# Editing a minibinder against the loops of a cupin barrel

A phenylalanine lies between two prolines in a stretch of loop on the target, a Cupin 2 conserved barrel domain protein from Methylococcaceae. That stretch was the site considered here for a helical minibinder of 64 residues. All structures and outcomes were computed, and no affinity was measured.

Target sequence: MNNNCYLKYAGMFGLPLAMLTLGISTATAQTQGKFDRKLLLEQQIELPSNSVHAKTIKVTIPAGFKTPDHTHDGPGPRYVVKGKLKVIEGDKTGVYSAGDVFWESGDVMSVENVGKGTAELIIFELAQPKQPEKK

Starting binder: QIDPDEMLEFAARRAQELLDAGDPIAREFLEALKSLSESEEYGGPKAKKYYEDFKKKYEEKEKQ

The predicted pose of the binder on its target:
């Protein structure tokens, strides 16, 4: 691989002195956090059964990529980690960006990355259990 | 979930659409197809063939 990319960035920056004097106060002011709790989604549902097969799936979606129409094994919330996704489920369309949470019911749906970089999505599925032996 | 073969076929069609449209994302999509061909879920000879076929078409278009 080409080492010149790293040298260009490093070599352009005789930065240690200049950045230390000017950048520290601004960057430091941006790191203060408080304990906080924010509701992102609230959904009343009927579970598919009294027990569920819960899955968490990470999906990476390249720029320009569209899934075919498909279904998931169960409903649940989906979390956009990064990027911008257009989601169609049934007759509903939504556009979600990093930090957004949306619900999917398990109906036929598709996802398109309408952003300029890779998108990442976390899927939480609340599926019916595998068909066990009959009781 | 999505049938792996259906995913690969859809991705290959999307790649060709981007290339035909002259969309600069076609270059990045070449790397996406390579990544699919190397993935545990979608990888294998079929995925590699889709990648190699598109790579050839992409390179031919670049020479125009």
């Amino acid at each position: 691989m080409n080492n010149n990319c790293y040298l260009k960035y490093a070599g352009m920056f005789g930065l240690p002195l200049a950045m230390l004097t000017l950048g520290i106060s601004t960057a430091t002011a941006q790191t203060q956090g408080k304990f906080d709790r924010k509701l992102l989604l609230e959904q009343q549902i009927e579970l598919p059964s009294n027990s569920v097969h819960a899955k968490t799936i990470k999906v990476t979606i390249p720029a320009g990529f569209k899934t075919p129409d498909h279904t998931h094994d169960g409903p649940g919330p989906r979390y956009v980690v990064k990027g911008k996704l257009k989601v169609i489920e049934g007759d509903k369309t939504g556009v979600y960006s990093a930090g957004d949470v949306f619900w999917e019911s398990g109906d036929v749906m598709s996802v398109e990355n309408v952003g300029k970089g890779t998108a990442e999505l976390i899927i939480f599925e609340l599926a019916q259990p595998k068909q066990p032996e009959k009781k | 979930q999505i049938d792996p073969d259906e995913m690969l076929e859809f991705a290959a069609r999307r790649a060709q659409e981007l290339l035909d449209a002259g969309d600069p994302i076609a270059r990045e999509f070449l790397e996406a197809l390579k990544s699919l061909s190397e993935s545990e879920e979608y990888g294998g000879p079929k995925a590699k063939k889709y990648y190699e076929d598109f790579k050839k078409k992409y390179e031919e278009k670049e020479k125009q």

Each trial edited the best design so far, called the reference, and was compared with it. Edits always refer to the binder; residues named with numbers of 60 or above belong to the target. The starting binder could not be placed reliably on the target.

## The two helices facing the loop

The first trial introduced p.Ala32Pro in helix 2, where the alanine had no dependable contacts. The predicted effect was negative, and the starting design remained the reference. Placement was still uncertain, and proline, which lacks a backbone amide hydrogen, may have disturbed the helix.

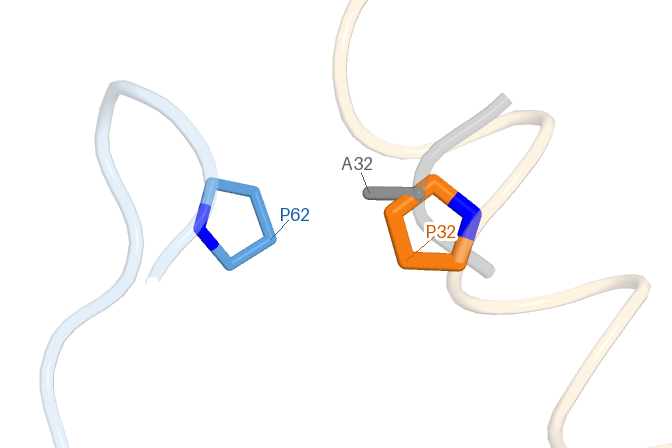
Binder edit p.Ala32Pro near target Pro62, with the old side chain gray, the new one orange and the target blue. Each close-up shows one of several predicted models, with close polar atoms joined by dashes; the text counts only contacts that most of the models share.

Next, p.Phe10Glu/p.Phe29Tyr replaced a phenylalanine in each of helices 1 and 2, neither with a known partner. Predicted affinity increased, and this became the reference. Glu10 rested against target Pro68, and Tyr29 against Gly64 and Phe65. Both edits added polarity, but their contributions could not be separated.

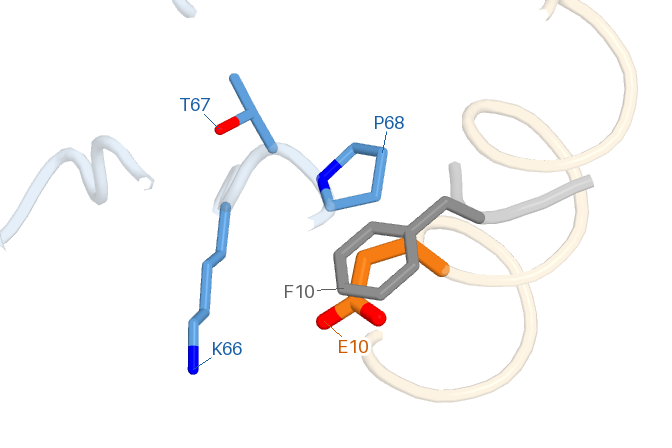
Edit p.Phe10Glu beside target Lys66, Thr67 and Pro68.

In p.Met7Arg/p.Ala32Phe, the outgoing methionine had lain against target Phe65 and the alanine against Pro62. The variant scored far below the reference and was discarded. It had no reliable placement, perhaps because a charge had replaced a nonpolar partner of Phe65, although either edit could have been responsible.

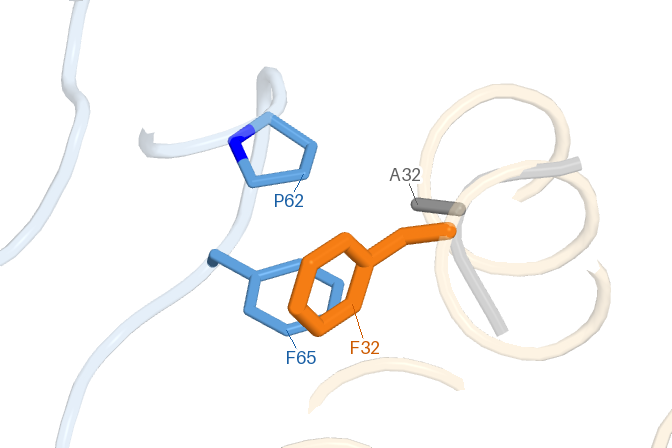
Edit p.Ala32Phe with target Pro62 and Phe65, the variant laid onto the earlier pose.

The edit p.Glu10Trp removed the glutamate touching target Pro68. Predicted affinity decreased, so Glu10 stayed. The binding arrangement became uncertain, as it had been with phenylalanine here, suggesting that a bulky ring fitted this position poorly.

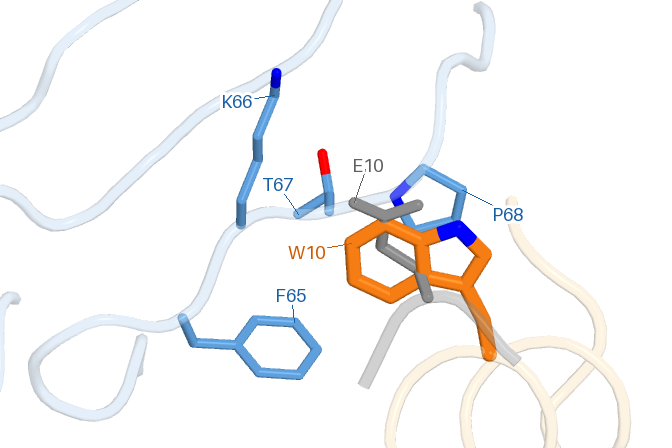
Edit p.Glu10Trp with target residues Phe65 to Pro68.

Binder Arg14, changed by p.Arg14Lys, had formed a hydrogen bond to the target's Gly64 backbone and a salt bridge with Glu112. The predicted effect was strongly positive, and lysine was carried forward. Lys14 simply lay against Gly64. Binder Glu10 moved from Pro68 to Phe65, and Glu28 gained contact with Pro62 and a hydrogen bond to Thr118, while Tyr29 left Gly64 and Ala32 left Pro62. The slimmer side chain may have allowed a better overall fit, outweighing the lost polar bonds.

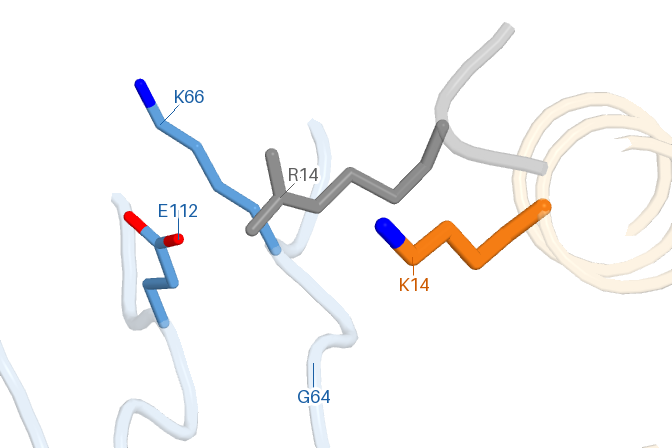
Edit p.Arg14Lys with target Gly64, Lys66 and Glu112.

## The amino terminus and the Pro62–Phe65 surface

The trial p.Gln1Arg/p.Ile2Leu/p.Met7Asn altered both the terminal loop and helix 1. Gln1 had shared a backbone hydrogen bond with target Thr71, Ile2 had lain across Thr67, Pro68 and His70, and Met7 had touched Phe65. Predicted affinity fell sharply, and the edits were dropped. The binder shifted, its first two residues disengaged, and Asn7 met Lys66 and Pro68 while hydrogen bonding to the Thr67 backbone. These and other new contacts apparently could not replace the old anchoring.

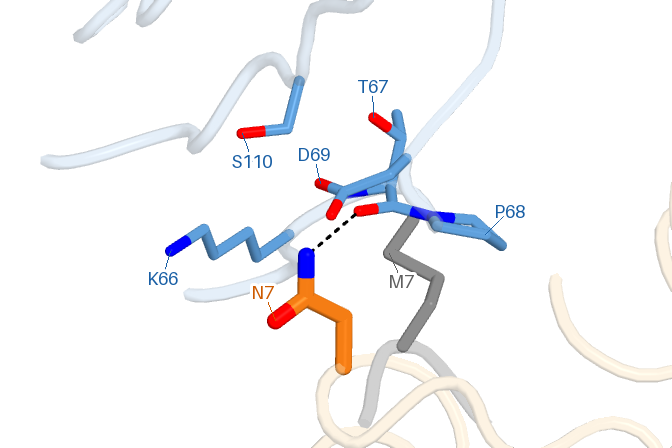
Edit p.Met7Asn with target Lys66 to Asp69 and Ser110, the old binder laid onto the new pose.

Before p.Gln1Ala/p.Ile25Val/p.Ala32Phe, binder Gln1 bonded to the Thr71 backbone, Ile25 rested on Ala63, and Ala32 only grazed Pro62. The variant scored above the reference and replaced it. Ala1 kept the bond, which needed no side chain, Val25 drew back from Ala63, and Phe32 covered Pro62 and Phe65. That added nonpolar contact was a plausible, though not isolated, source of the gain. It also cast more suspicion on Arg7 in the earlier Phe32 variant.

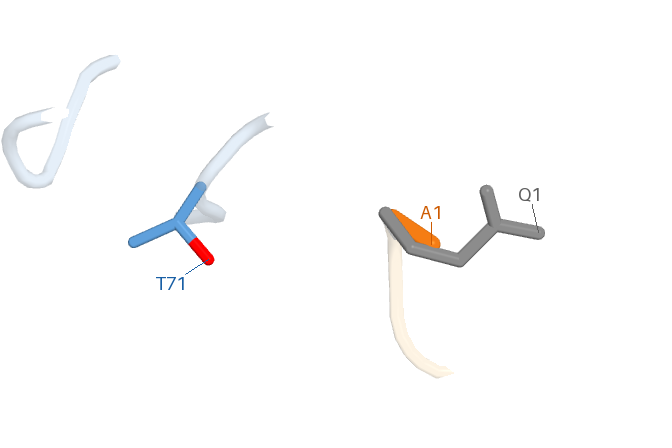
Edit p.Gln1Ala beside target Thr71.

With p.Phe32Met, the ring lying on target Pro62 and Phe65 gave way to a flexible chain. Predicted affinity was essentially unchanged, and Phe32 was retained. Methionine reached both partners, implying that nonpolar coverage mattered more than aromaticity.

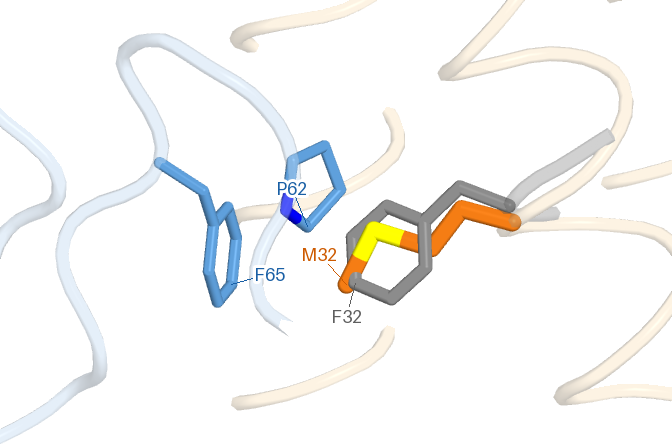
Edit p.Phe32Met with target Pro62 and Phe65.

The combination p.Ile2Glu/p.Glu6Ala/p.Lys14Arg changed the isoleucine spanning target Thr67, Pro68 and His70, the glutamate on Pro68 and the lysine on Gly64. Its predicted effect was strongly negative, leaving the reference in place. Glu2 kept only His70, Ala6 still met Pro68, as now did Glu10, and Arg14 scarcely reached Gly64. Reduced coverage at position 2 and the return of arginine probably both contributed.

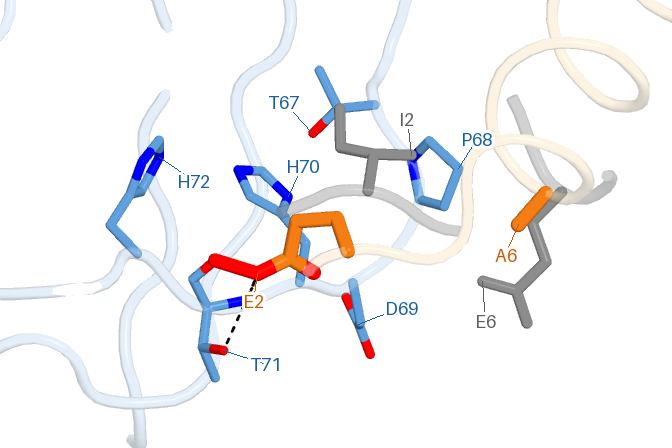
Edits p.Ile2Glu/p.Glu6Ala with target residues Thr67 to His72.

Another trial, p.Ile2Ala/p.Tyr29Thr/p.Phe32Trp, paired the removal of Ile2 from its patch with changes to both rings lying on target Pro62 and Phe65. Tyr29 had also hydrogen bonded to the backbone of Ala63 and Phe65. This design scored far below the reference and was set aside. Ala2 lost Thr67, and Thr29 merely brushed Pro62. Trp32 kept both partners and added packing and hydrogen bonds at Thr60, seemingly too little to offset the smaller side chains.

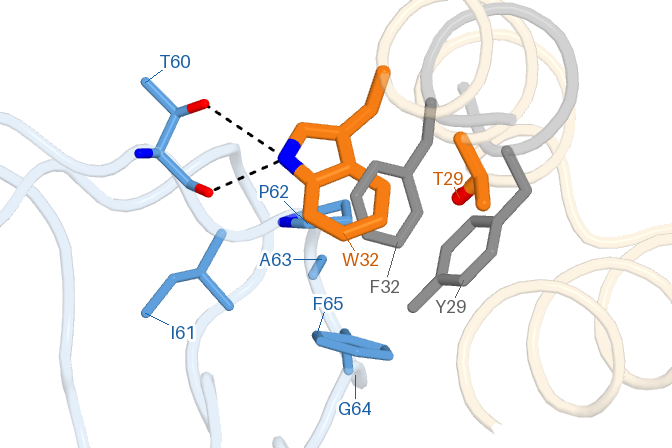
Edits p.Phe32Trp/p.Tyr29Thr with target residues Thr60 to Phe65.

## The contact surface and its supporting residues

Of the residues replaced in p.Leu18Ala/p.Phe32Ile/p.Leu36Met, only Phe32 had steady target partners, Pro62 and Phe65. Predicted affinity decreased greatly, and none of the edits was kept. No dependable arrangement emerged. Branched isoleucine may have fitted poorly, or the leucines may have supported the binder's own fold.

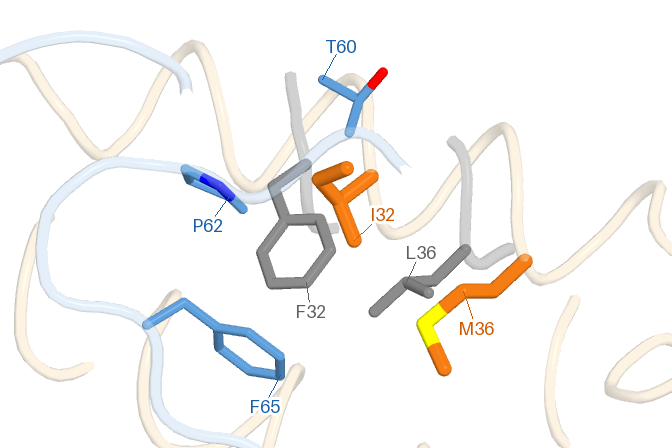
Edits p.Phe32Ile/p.Leu36Met with target Thr60, Pro62 and Phe65.

In p.Ile2Glu/p.Pro4Asp/p.Phe32Leu, the proline had no lasting target contact, whereas Ile2 and Phe32 occupied their usual patches. The result was a large drop in predicted affinity, so the reference stood. Leu32 still covered Pro62 and Phe65, but Glu2 and Asp4 made no steady contact. Ala1 lost its bond to Thr71, and Lys14 and Glu28 slipped off Gly64 and Pro62, although Met7 reached Thr67 and Pro68. The loosened terminus seemed the likelier cause.

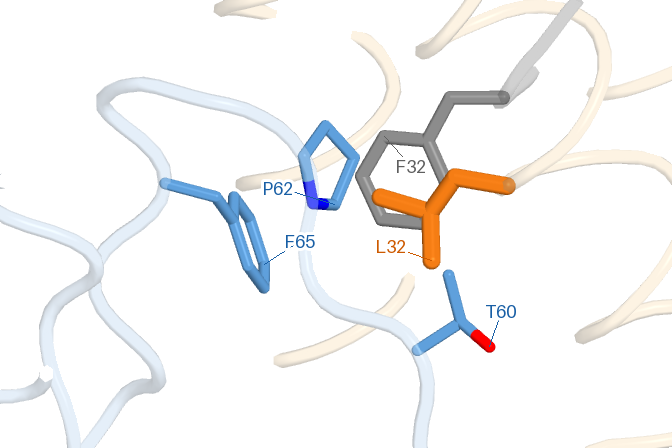
Edit p.Phe32Leu with target Thr60, Pro62 and Phe65.

The pair p.Ala11Asn/p.Tyr29Lys replaced an alanine just within reach of target Phe65 and the tyrosine that both covered and hydrogen bonded to the loop. The predicted effect was heavily negative, and the pair was rejected. Placement became unreliable. Lysine could hardly reproduce the tyrosine's flat ring, although Asn11 might also have crowded Phe65.

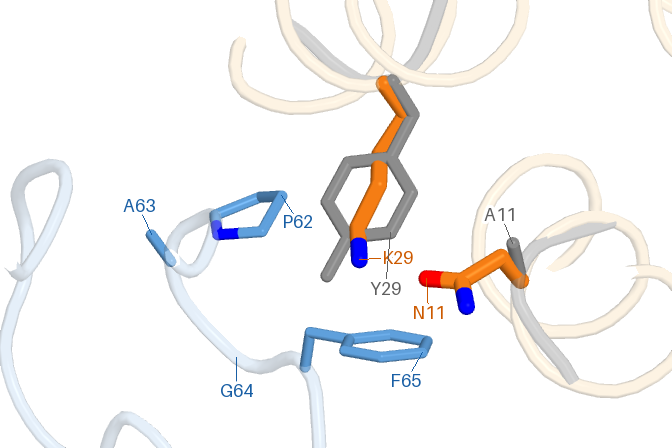
Edits p.Tyr29Lys/p.Ala11Asn with target Pro62 to Phe65, the variant laid onto the earlier pose.

The trial p.Ile2Glu/p.Glu6Ala/p.Glu59Lys again changed two partners of target Pro68, now alongside a helix 3 residue with no steady target contact. It scored below the reference and was not adopted. Glu2 only skimmed Thr71, Ala6 stayed on Pro68, and Lys59 remained unengaged. The loss was milder than with p.Lys14Arg as the third edit, consistent with costs from both Glu2 and Arg14.

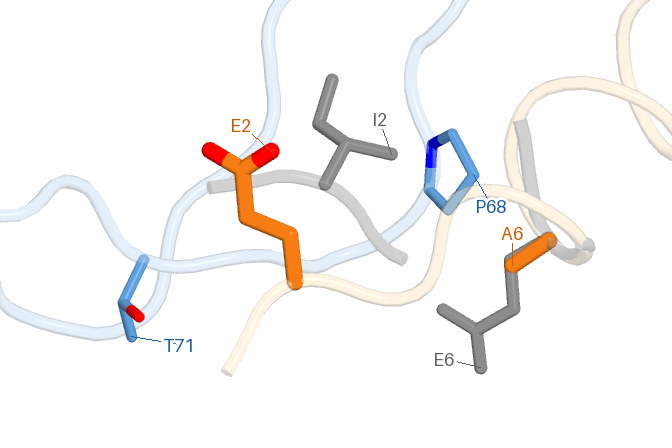
Edits p.Ile2Glu/p.Glu6Ala with target Pro68 and Thr71, the old binder laid onto the new pose.

## Acidic residues beside Pro62 and Phe65

Binder Glu28 touched target Pro62 and hydrogen bonded to Thr118 before p.Glu28Asn. Predicted affinity held about level, and the glutamate stayed. Asn28 made no steady contact, so those interactions appeared dispensable.

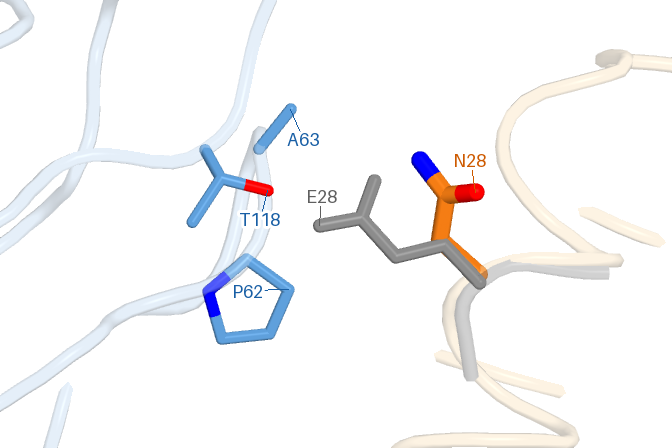
Edit p.Glu28Asn with target Pro62, Ala63 and Thr118.

The edit p.Glu10Asp shortened the side chain resting on target Phe65. Its predicted effect was neutral, and the reference was unchanged. Aspartate kept the contact, suggesting that either acidic length would serve.

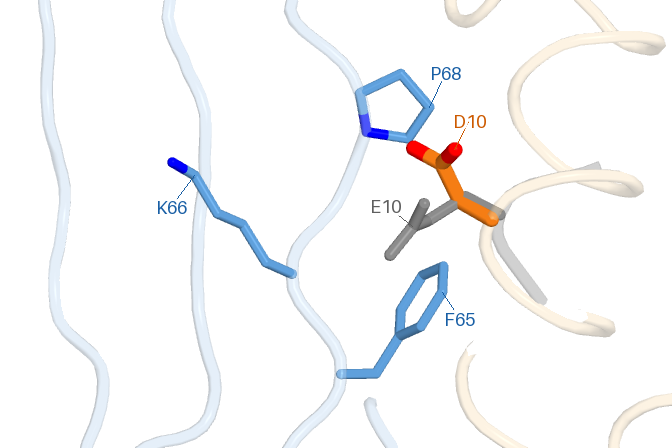
Edit p.Glu10Asp with target Phe65, Lys66 and Pro68.

With p.Glu28Leu, a nonpolar residue replaced the glutamate beside target Pro62 and Thr118. The variant scored far below the reference and was abandoned. It could no longer be positioned with confidence. Lost contacts did not explain this, since asparagine had shed them harmlessly; the position may instead have required polarity.

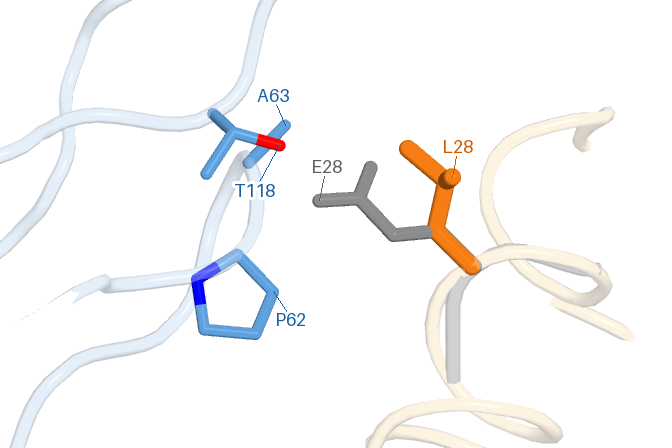
Edit p.Glu28Leu with target Pro62, Ala63 and Thr118, the variant laid onto the earlier pose.

## What the site asked of a binder

The best design carried p.Gln1Ala/p.Phe10Glu/p.Arg14Lys/p.Ile25Val/p.Phe29Tyr/p.Ala32Phe. Its predicted affinity was far above that of the start, and its interface was modelled with confidence.

Final binder: AIDPDEMLEEAARKAQELLDAGDPVAREYLEFLKSLSESEEYGGPKAKKYYEDFKKKYEEKEKQ

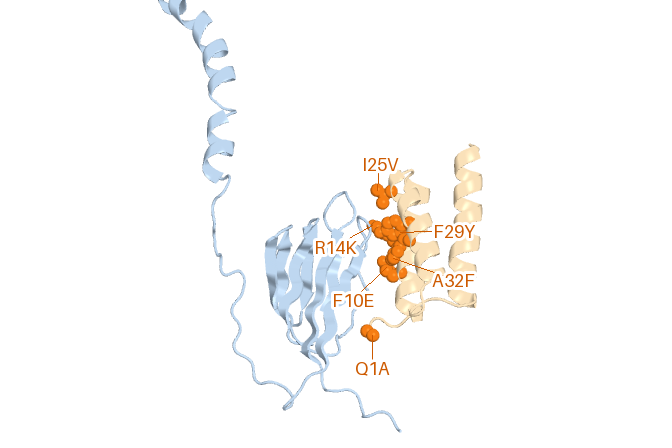
The final complex, with the target pale blue, the binder pale orange and side chains differing from the start as orange spheres.

The predictions favored covering target Pro62 and Phe65 with binder Tyr29, which also hydrogen bonded to the loop backbone, and with phenylalanine or methionine at position 32. Met7 supplied further nonpolar contact with Phe65. At the other end, they favored Ile2 across Thr67, Pro68 and His70, with Glu6 beside Pro68 and the first residue's backbone bonded to Thr71. Evidence for positions 2, 7 and 29 came only from combined edits.

Around this core, the predictions preferred lysine at position 14 against Gly64, either acidic residue at 10, and glutamate or asparagine at 28. They argued against Arg14 despite its salt bridge, and against Trp10, Leu28 and Pro32. More tentatively, they discouraged charged or small replacements for Ile2 and Tyr29, and polar replacements for Met7.